# Design review: an antibody Fv against BolA

The target is the cell division protein BolA from Gammaproteobacteria: MSPAEILQILQSEAPEVNWTVDGDGYKYQVHAVGDVFSGLNAVKRQQFVYQLLNPYIADGRIHAVTIVAQTPAEHSGA

The starting Fv is: VH: QVQLVQSGAEVKKPGASVKVSCKASGYTFTDYYLNWMRQAPGQGLEWMGWINPKAGVTKYADKFQGRVTFTLDTSISTAYMELSRLRSDDTAVYYCARGLYGPAASAYWGQGTLVTVSS VL: DVVMTQSPLSLPVTLGQPASISCRSSQSVVSKLGNNLLHWYLQKPGQSPQLLIYKASNRASGVPDRFSGSGSGTDFTLKISRVEAEDVGVYYCMQNVGGTGTFGQGTKLEIK

Co-folded model of the target and the binder:
Amino acid sequence: MSPAEILQILQSEAPEVNWTVDGDGYKYQVHAVGDVFSGLNAVKRQQFVYQLLNPYIADGRIHAVTIVAQTPAEHSGA
Amino acid sequence: QVQLVQSGAEVKKPGASVKVSCKASGYTFTDYYLNWMRQAPGQGLEWMGWINPKAGVTKYADKFQGRVTFTLDTSISTAYMELSRLRSDDTAVYYCARGLYGPAASAYWGQGTLVTVSS
Amino acid sequence: DVVMTQSPLSLPVTLGQPASISCRSSQSVVSKLGNNLLHWYLQKPGQSPQLLIYKASNRASGVPDRFSGSGSGTDFTLKISRVEAEDVGVYYCMQNVGGTGTFGQGTKLEIK
Repeated sequence: MSPAEILQILQSEAPEVNWTVDGDGYKYQVHAVGDVFSGLNAVKRQQFVYQLLNPYIADGRIHAVTIVAQTPAEHSGA
Repeated sequence: QVQLVQSGAEVKKPGASVKVSCKASGYTFTDYYLNWMRQAPGQGLEWMGWINPKAGVTKYADKFQGRVTFTLDTSISTAYMELSRLRSDDTAVYYCARGLYGPAASAYWGQGTLVTVSS
Repeated sequence: DVVMTQSPLSLPVTLGQPASISCRSSQSVVSKLGNNLLHWYLQKPGQSPQLLIYKASNRASGVPDRFSGSGSGTDFTLKISRVEAEDVGVYYCMQNVGGTGTFGQGTKLEIK
């Protein structure tokens, strides 16, 4: 899958999050910013993002994903 | 401060195209989605679609699919909306707006661009 | 498409009195992450719309606490505890579940 195709999926499934996807067609980095992550530890944040991508991971179209999930405050550095 | 400044009013004939610009300032242009809306005179708001400036990925409302195109010039922090095959019922004020976090909630709006389509 | 139905469409209110606006969706507006993707906007006369409430109940920056949003799933309410003169305008609810958006018809609030 291309990064653009992954981005389309994420934006449709969770439009309350600001998504960025980079990658080489095999490994991907997903950066997510949203207040949905407030009060969640790193594991819970990973799970929120993975649940949107699971079908593609399960069938092998996505091999490796690095997730950076931040609240708006964490993203602005304030 | 976040600011979105749109191009000026336009008068067009049916069958023509219009391209409205939206210049952004006060934030990192590629970090936030832009939505496009319109409002016909005396009518309610209508969502047209959004663009993610980092990837150029777009979503269009079904009603406008095939007639609308969103584009970018990231070197000048500017988004464009082009609507083709104009009809009189495309007469409206067109707005760009930046999402709060993602495309969902539009927190910052441009001043609007009146497009009048008449024969 | 998700249809958004507002009521009332016209709302005359006495200054200082409460006001309530209803918004109903034809299907659930809850995202896969569990958020109600329902937002409220105010368009004052001659102005661009401004965001009041996002995700059903979160006040946008600078919005007075007399504005509140509630509801979930398909039924949502915007309340103004004490209407002030600057609250005059048209209120819109808007949903964007699934990455597409629709607005309600608008509710025109006027001082009587």

The site centres on BolA Leu7 to Thr20, which runs from a helix through a loop (Ala14, Pro15, Glu16) into a strand. The heavy chain meets the helix, loop and strand. Light-chain CDR-L1 covers Glu13, the loop and a neighbouring hydrophobic patch of Val36, Phe48 and Leu52.

All structures and outcomes here are computed, and none is measured. Residues are numbered sequentially along each chain. Each candidate is built on and compared with the working design, the best so far.

## CDR-H3 and the contacts around the target helix and loop

The first candidate carries heavy-chain Gly99Phe, at a CDR-H3 position with no stable target contact. It ranks worse and is set aside. The phenylalanine finds no lasting contact either, while heavy-chain Pro103 and Ala104 lose their packing and backbone hydrogen bond, respectively, with BolA Pro15. The added bulk may disturb CDR-H3.

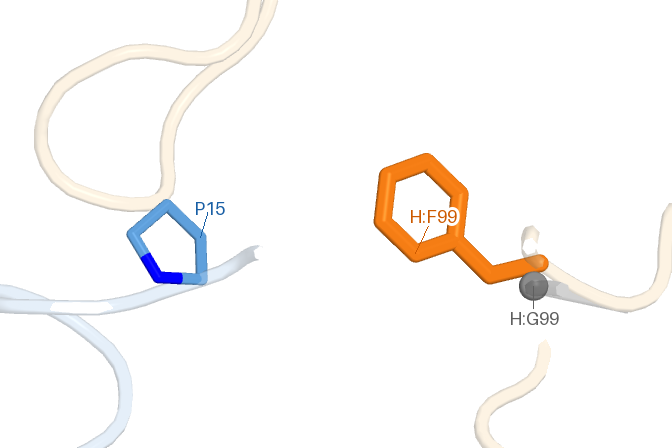
Heavy-chain Gly99Phe with BolA Pro15, showing the old side chain in gray, the new one in orange and the target in blue. These views use one predicted model apiece and draw its polar contacts as dashes; the text goes by what most predictions agree on, which may be fewer bonds.

Next comes heavy-chain Tyr33Ala + Val57Phe. Tyr33 in CDR-H1 hydrogen-bonds to BolA Gln11 and lies against it and Asn18, while Val57 in CDR-H2 touches BolA Leu7. The ranking hardly changes, so neither edit is kept. Alanine gives up the tyrosine's contacts, but phenylalanine adds BolA Ala4 and heavy-chain Lys59 gains a hydrogen bond to BolA Ser12. Gains and losses may cancel.

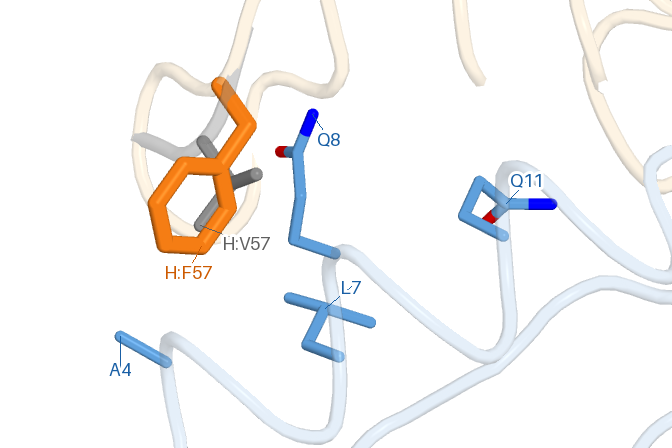
Heavy-chain Val57Phe with BolA Ala4, Leu7, Gln8 and Gln11.

Heavy-chain Gly99Phe + light-chain Asn35Ser pairs the earlier glycine edit with one in CDR-L1, where Asn35 rests against BolA Glu16 and hydrogen-bonds to it. This candidate ranks better and becomes the working design. Serine keeps both interactions, Phe99 still has no stable contact, and heavy-chain Tyr33 leaves BolA Asn18. Since Gly99Phe alone ranks worse, the serine appears responsible, at least alongside Phe99, though the contacts do not show why.

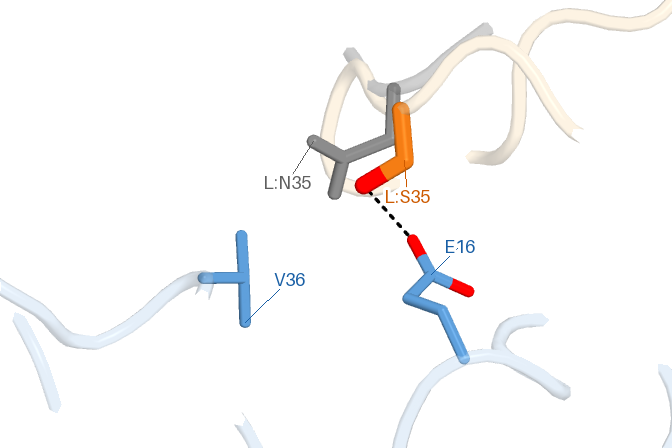
Light-chain Asn35Ser with BolA Glu16 and Val36.

Heavy-chain Tyr101Glu replaces a CDR-H3 ring that only grazes BolA Pro15, Glu16 and Asn18. Predicted binding is about the same, and tyrosine stays. The glutamate reaches BolA Val33, Pro72 and His75, hydrogen-bonding to the histidine, but heavy-chain Pro103 loses BolA Pro15. That loss, or the cost of partly burying a charge, may offset the gain.

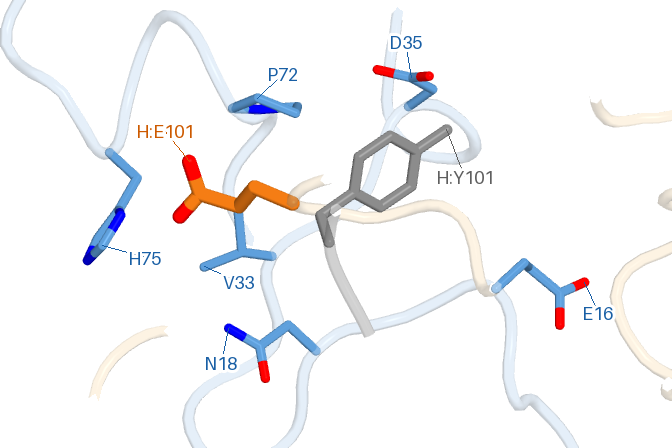
Heavy-chain Tyr101Glu with BolA Glu16, Asn18, Val33, Asp35, Pro72 and His75.

## CDR-L1 at Glu16 and the hydrophobic patch

Light-chain Ser31Asn changes another hydrogen-bond partner of BolA Glu16. The candidate ranks far worse and is dropped. Its placement on the target is too uncertain for new contacts to be read. Possibly the longer amide cannot fit where the small hydroxyl meets the carboxylate.

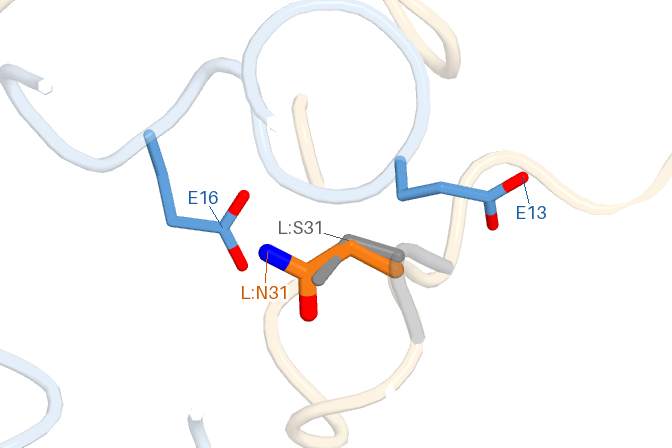
Light-chain Ser31Asn, overlaid on the earlier design's pose, with BolA Glu13 and Glu16.

Light-chain Leu33Phe alters the residue seated among BolA Ala14, Val36, Phe48 and Leu52. The modelled interface deteriorates sharply, so leucine remains. The ring keeps those neighbours and adds Val17. Elsewhere, heavy-chain Tyr101 gains BolA His75 and heavy-chain Pro103 loses BolA Pro15. The patch may suit leucine's shape better than a larger, flat ring, despite the extra contact.

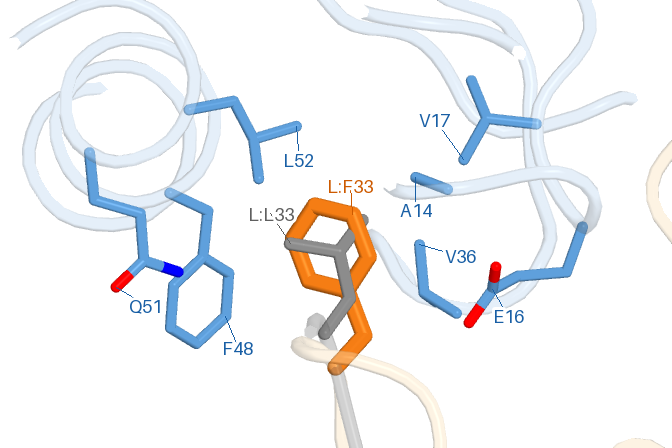
Light-chain Leu33Phe with BolA Ala14, Val17, Val36, Phe48 and Leu52.

## The N-terminal helix and the Phe48 patch

Heavy-chain Ala55Met lengthens a CDR-H2 side chain that just brushes BolA Leu7. It is predicted to bind better and is carried forward. Methionine lies across BolA Pro3, Leu7 and Val21, while heavy-chain Asn52 and Lys54 pick up BolA Leu7 and Thr20, respectively. The flexible, nonpolar chain probably covers surface that alanine cannot reach.

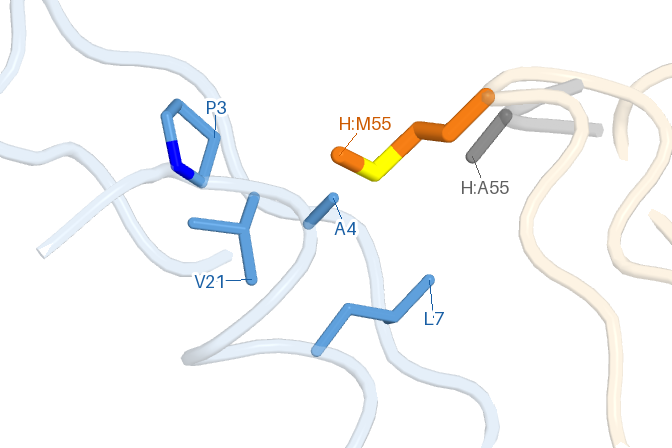
Heavy-chain Ala55Met with BolA Pro3, Ala4, Leu7 and Val21.

In light-chain Leu33Lys + Asn96Val, the original leucine contacts BolA Ala14, Glu16 and the hydrophobic patch, and the CDR-L3 asparagine skims BolA Pro15. The pair ranks far worse and is discarded. Lysine retains BolA Phe48 and Leu52 and hydrogen-bonds to Gln51, but loses Ala14, Glu16 and Val36. Valine remains marginal. A charge on the nonpolar patch is a plausible cause, although the two edits are not separated.

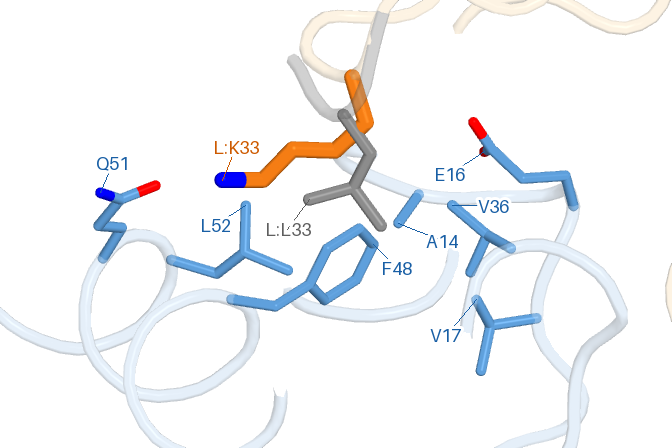
Light-chain Leu33Lys with BolA Ala14, Glu16, Val36, Phe48, Gln51 and Leu52.

Heavy-chain Tyr33Asn exchanges the tyrosine that leans on and hydrogen-bonds to BolA Gln11. The modelled interface improves, and the edit joins the working design. Asparagine preserves the hydrogen bond, and heavy-chain Met55 gains BolA Ala4. BolA Ser12 gains a hydrogen bond from heavy-chain Lys59 and loses its backbone bond with light-chain Gly98. The Lys59 bond also appears in the Tyr33Ala candidate, suggesting that a smaller residue lets the helix settle differently. Unlike alanine, asparagine still engages Gln11.

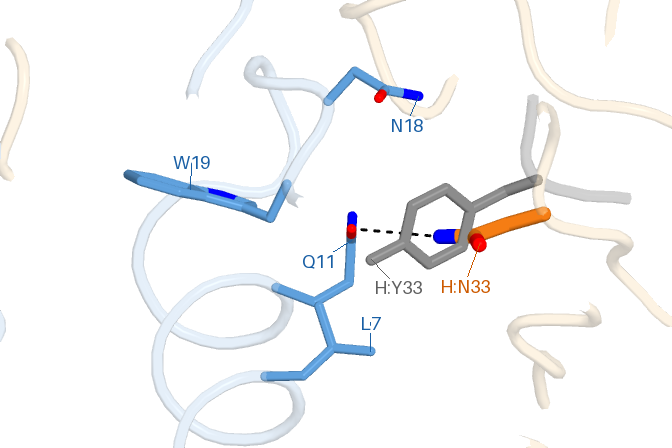
Heavy-chain Tyr33Asn with BolA Leu7, Gln11, Asn18 and Trp19.

Heavy-chain Val57Phe + light-chain Lys32Arg involves both ends of that helix. Val57 touches BolA Ala4, Leu7 and Gln8, while Lys32 forms a salt bridge with BolA Glu13 and contacts Leu52. Predicted binding is far worse, and both edits are rejected. Arginine keeps the lysine's contacts and bonds to the BolA Gln51 backbone. Phenylalanine trades BolA Gln8 for Pro3, and hydrogen bonds to BolA Gln8 and Ser12 disappear elsewhere. The helix may sit less well, but neither edit can be blamed alone.

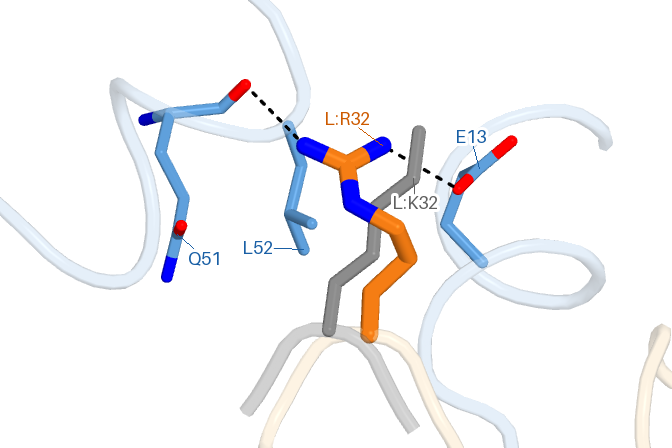
Light-chain Lys32Arg with BolA Glu13, Gln51 and Leu52.

## The Pro15 loop and adjoining strand

Heavy-chain Ala104Thr edits a CDR-H3 residue that nestles against BolA Pro15 and shares a backbone hydrogen bond with it. The candidate ranks worse, leaving alanine in place. Threonine holds no stable contact, and heavy-chain Lys59 loses its bond to BolA Ser12. A branched side chain probably prevents the close approach the backbones need.

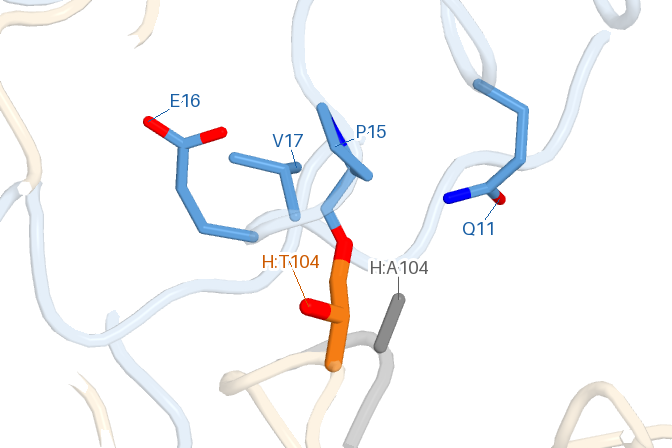
Heavy-chain Ala104Thr with BolA Gln11, Pro15, Glu16 and Val17.

Heavy-chain Lys54Thr + light-chain Asn96Trp changes a lysine resting on BolA Thr20 and the asparagine at the edge of BolA Pro15. The result ranks far worse and is not retained. Both new residues make much the same contacts as before. Heavy-chain CDR-H1 gains contacts with BolA Asn18 and His75, while other heavy-chain contacts with BolA Ala4, Ser12 and Val33 vanish. The edited positions themselves offer no clear explanation.

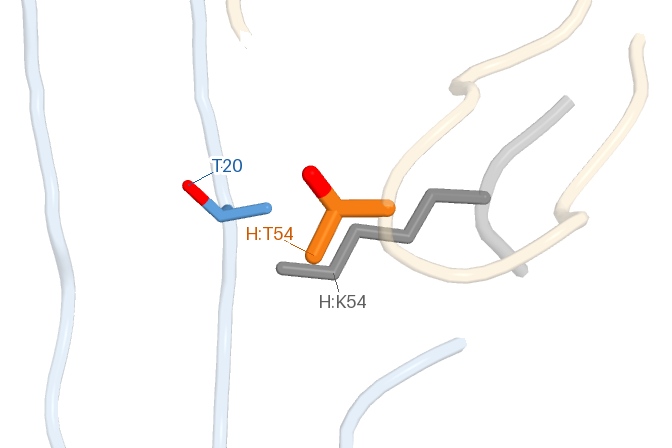
Heavy-chain Lys54Thr with BolA Thr20.

Light-chain Leu37Pro replaces a CDR-L1 side chain covering BolA Pro15 and Glu16. It is predicted to bind far worse, so leucine stays. Proline touches only Pro15, and the heavy chain gains some contacts while losing others. Uncovering Glu16 may matter, and proline's constrained backbone could also distort CDR-L1.

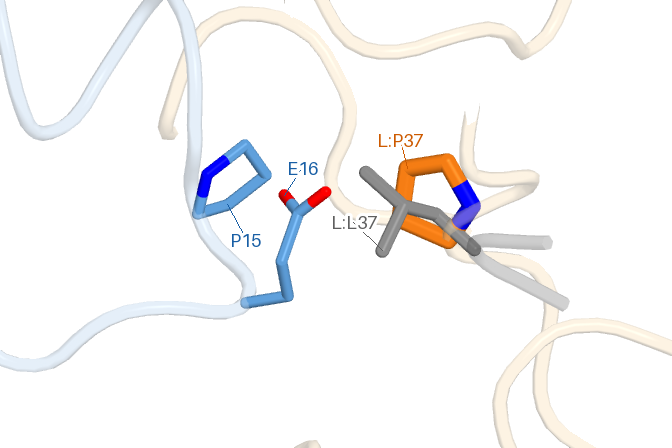
Light-chain Leu37Pro with BolA Pro15 and Glu16.

## The acidic residues and the helix ends

Light-chain Lys32Glu + Gly99Ser alters the salt-bridge partner of BolA Glu13 and a CDR-L3 glycine whose backbone now bonds to that of BolA Ser12. The modelled interface deteriorates greatly, and the pair is dropped. Glutamate puts a negative charge beside Glu13, serine loses the backbone bond, and the Fv shifts, shedding contacts with BolA Gln8. Charge repulsion and the loss of glycine's flexibility could both contribute.

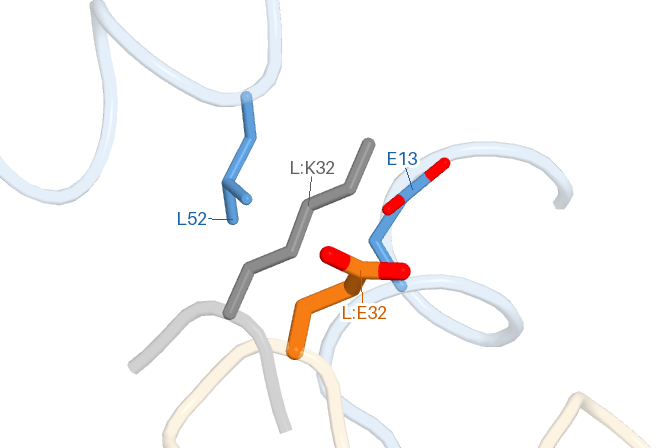
Light-chain Lys32Glu with BolA Glu13 and Leu52.

Heavy-chain Met55Ala + light-chain Ser35Asn restores two starting residues. Met55 covers BolA Pro3, Ala4 and Leu7, while Ser35 touches and hydrogen-bonds to BolA Glu16. This candidate ranks far worse, and the working design stands. Alanine scarcely reaches Leu7, asparagine keeps only the hydrogen bond, and light-chain Leu33 loses BolA Leu52. Lost packing is the likely reason, consistent with the earlier gains, though each edit's share is unknown.

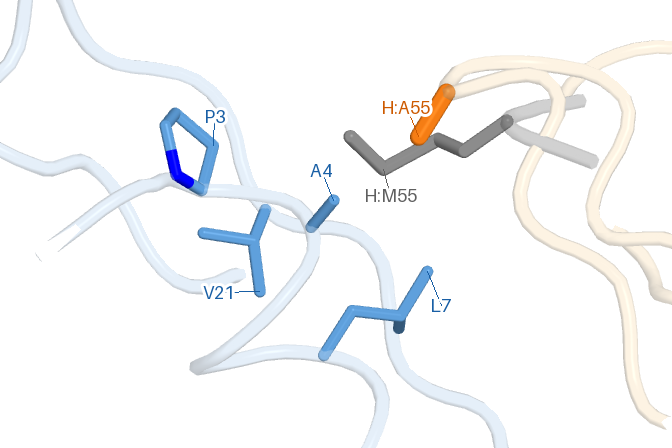
Heavy-chain Met55Ala with BolA Pro3, Ala4, Leu7 and Val21.

## The whole interface

The best design carries heavy-chain Tyr33Asn + Ala55Met + Gly99Phe and light-chain Asn35Ser. It ranks far better than the start, and its interface is predicted with confidence.

Its sequence is: VH: QVQLVQSGAEVKKPGASVKVSCKASGYTFTDYNLNWMRQAPGQGLEWMGWINPKMGVTKYADKFQGRVTFTLDTSISTAYMELSRLRSDDTAVYYCARFLYGPAASAYWGQGTLVTVSS VL: DVVMTQSPLSLPVTLGQPASISCRSSQSVVSKLGSNLLHWYLQKPGQSPQLLIYKASNRASGVPDRFSGSGSGTDFTLKISRVEAEDVGVYYCMQNVGGTGTFGQGTKLEIK

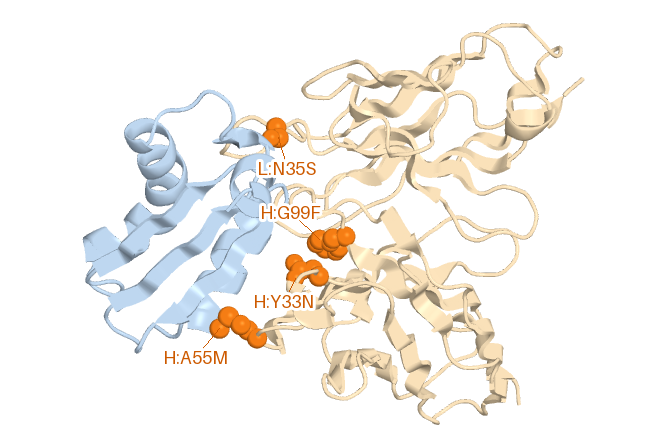
The final complex, with BolA in pale blue, the Fv in pale orange and the side chains that differ from the start as orange spheres.

On the light chain, the predictions favor small hydrogen-bond donors, Ser31 and Ser35, at BolA Glu16. They prefer leucine at 33 for the hydrophobic patch and at 37 for the target loop. Lys32 complements BolA Glu13, although its replacements appear only in paired edits.

On the heavy chain, they favor a long nonpolar residue at 55 against the start of the helix, a compact polar residue at 33 for BolA Gln11, and a small one at 104 for the backbone bond to BolA Pro15. Phe99 has no demonstrated benefit of its own.

The predictions argue against enlarging light-chain Ser31 or Leu33, branching at heavy-chain 104, and proline at light-chain 37. Less directly, they disfavor charge on the hydrophobic patch and an acid beside BolA Glu13.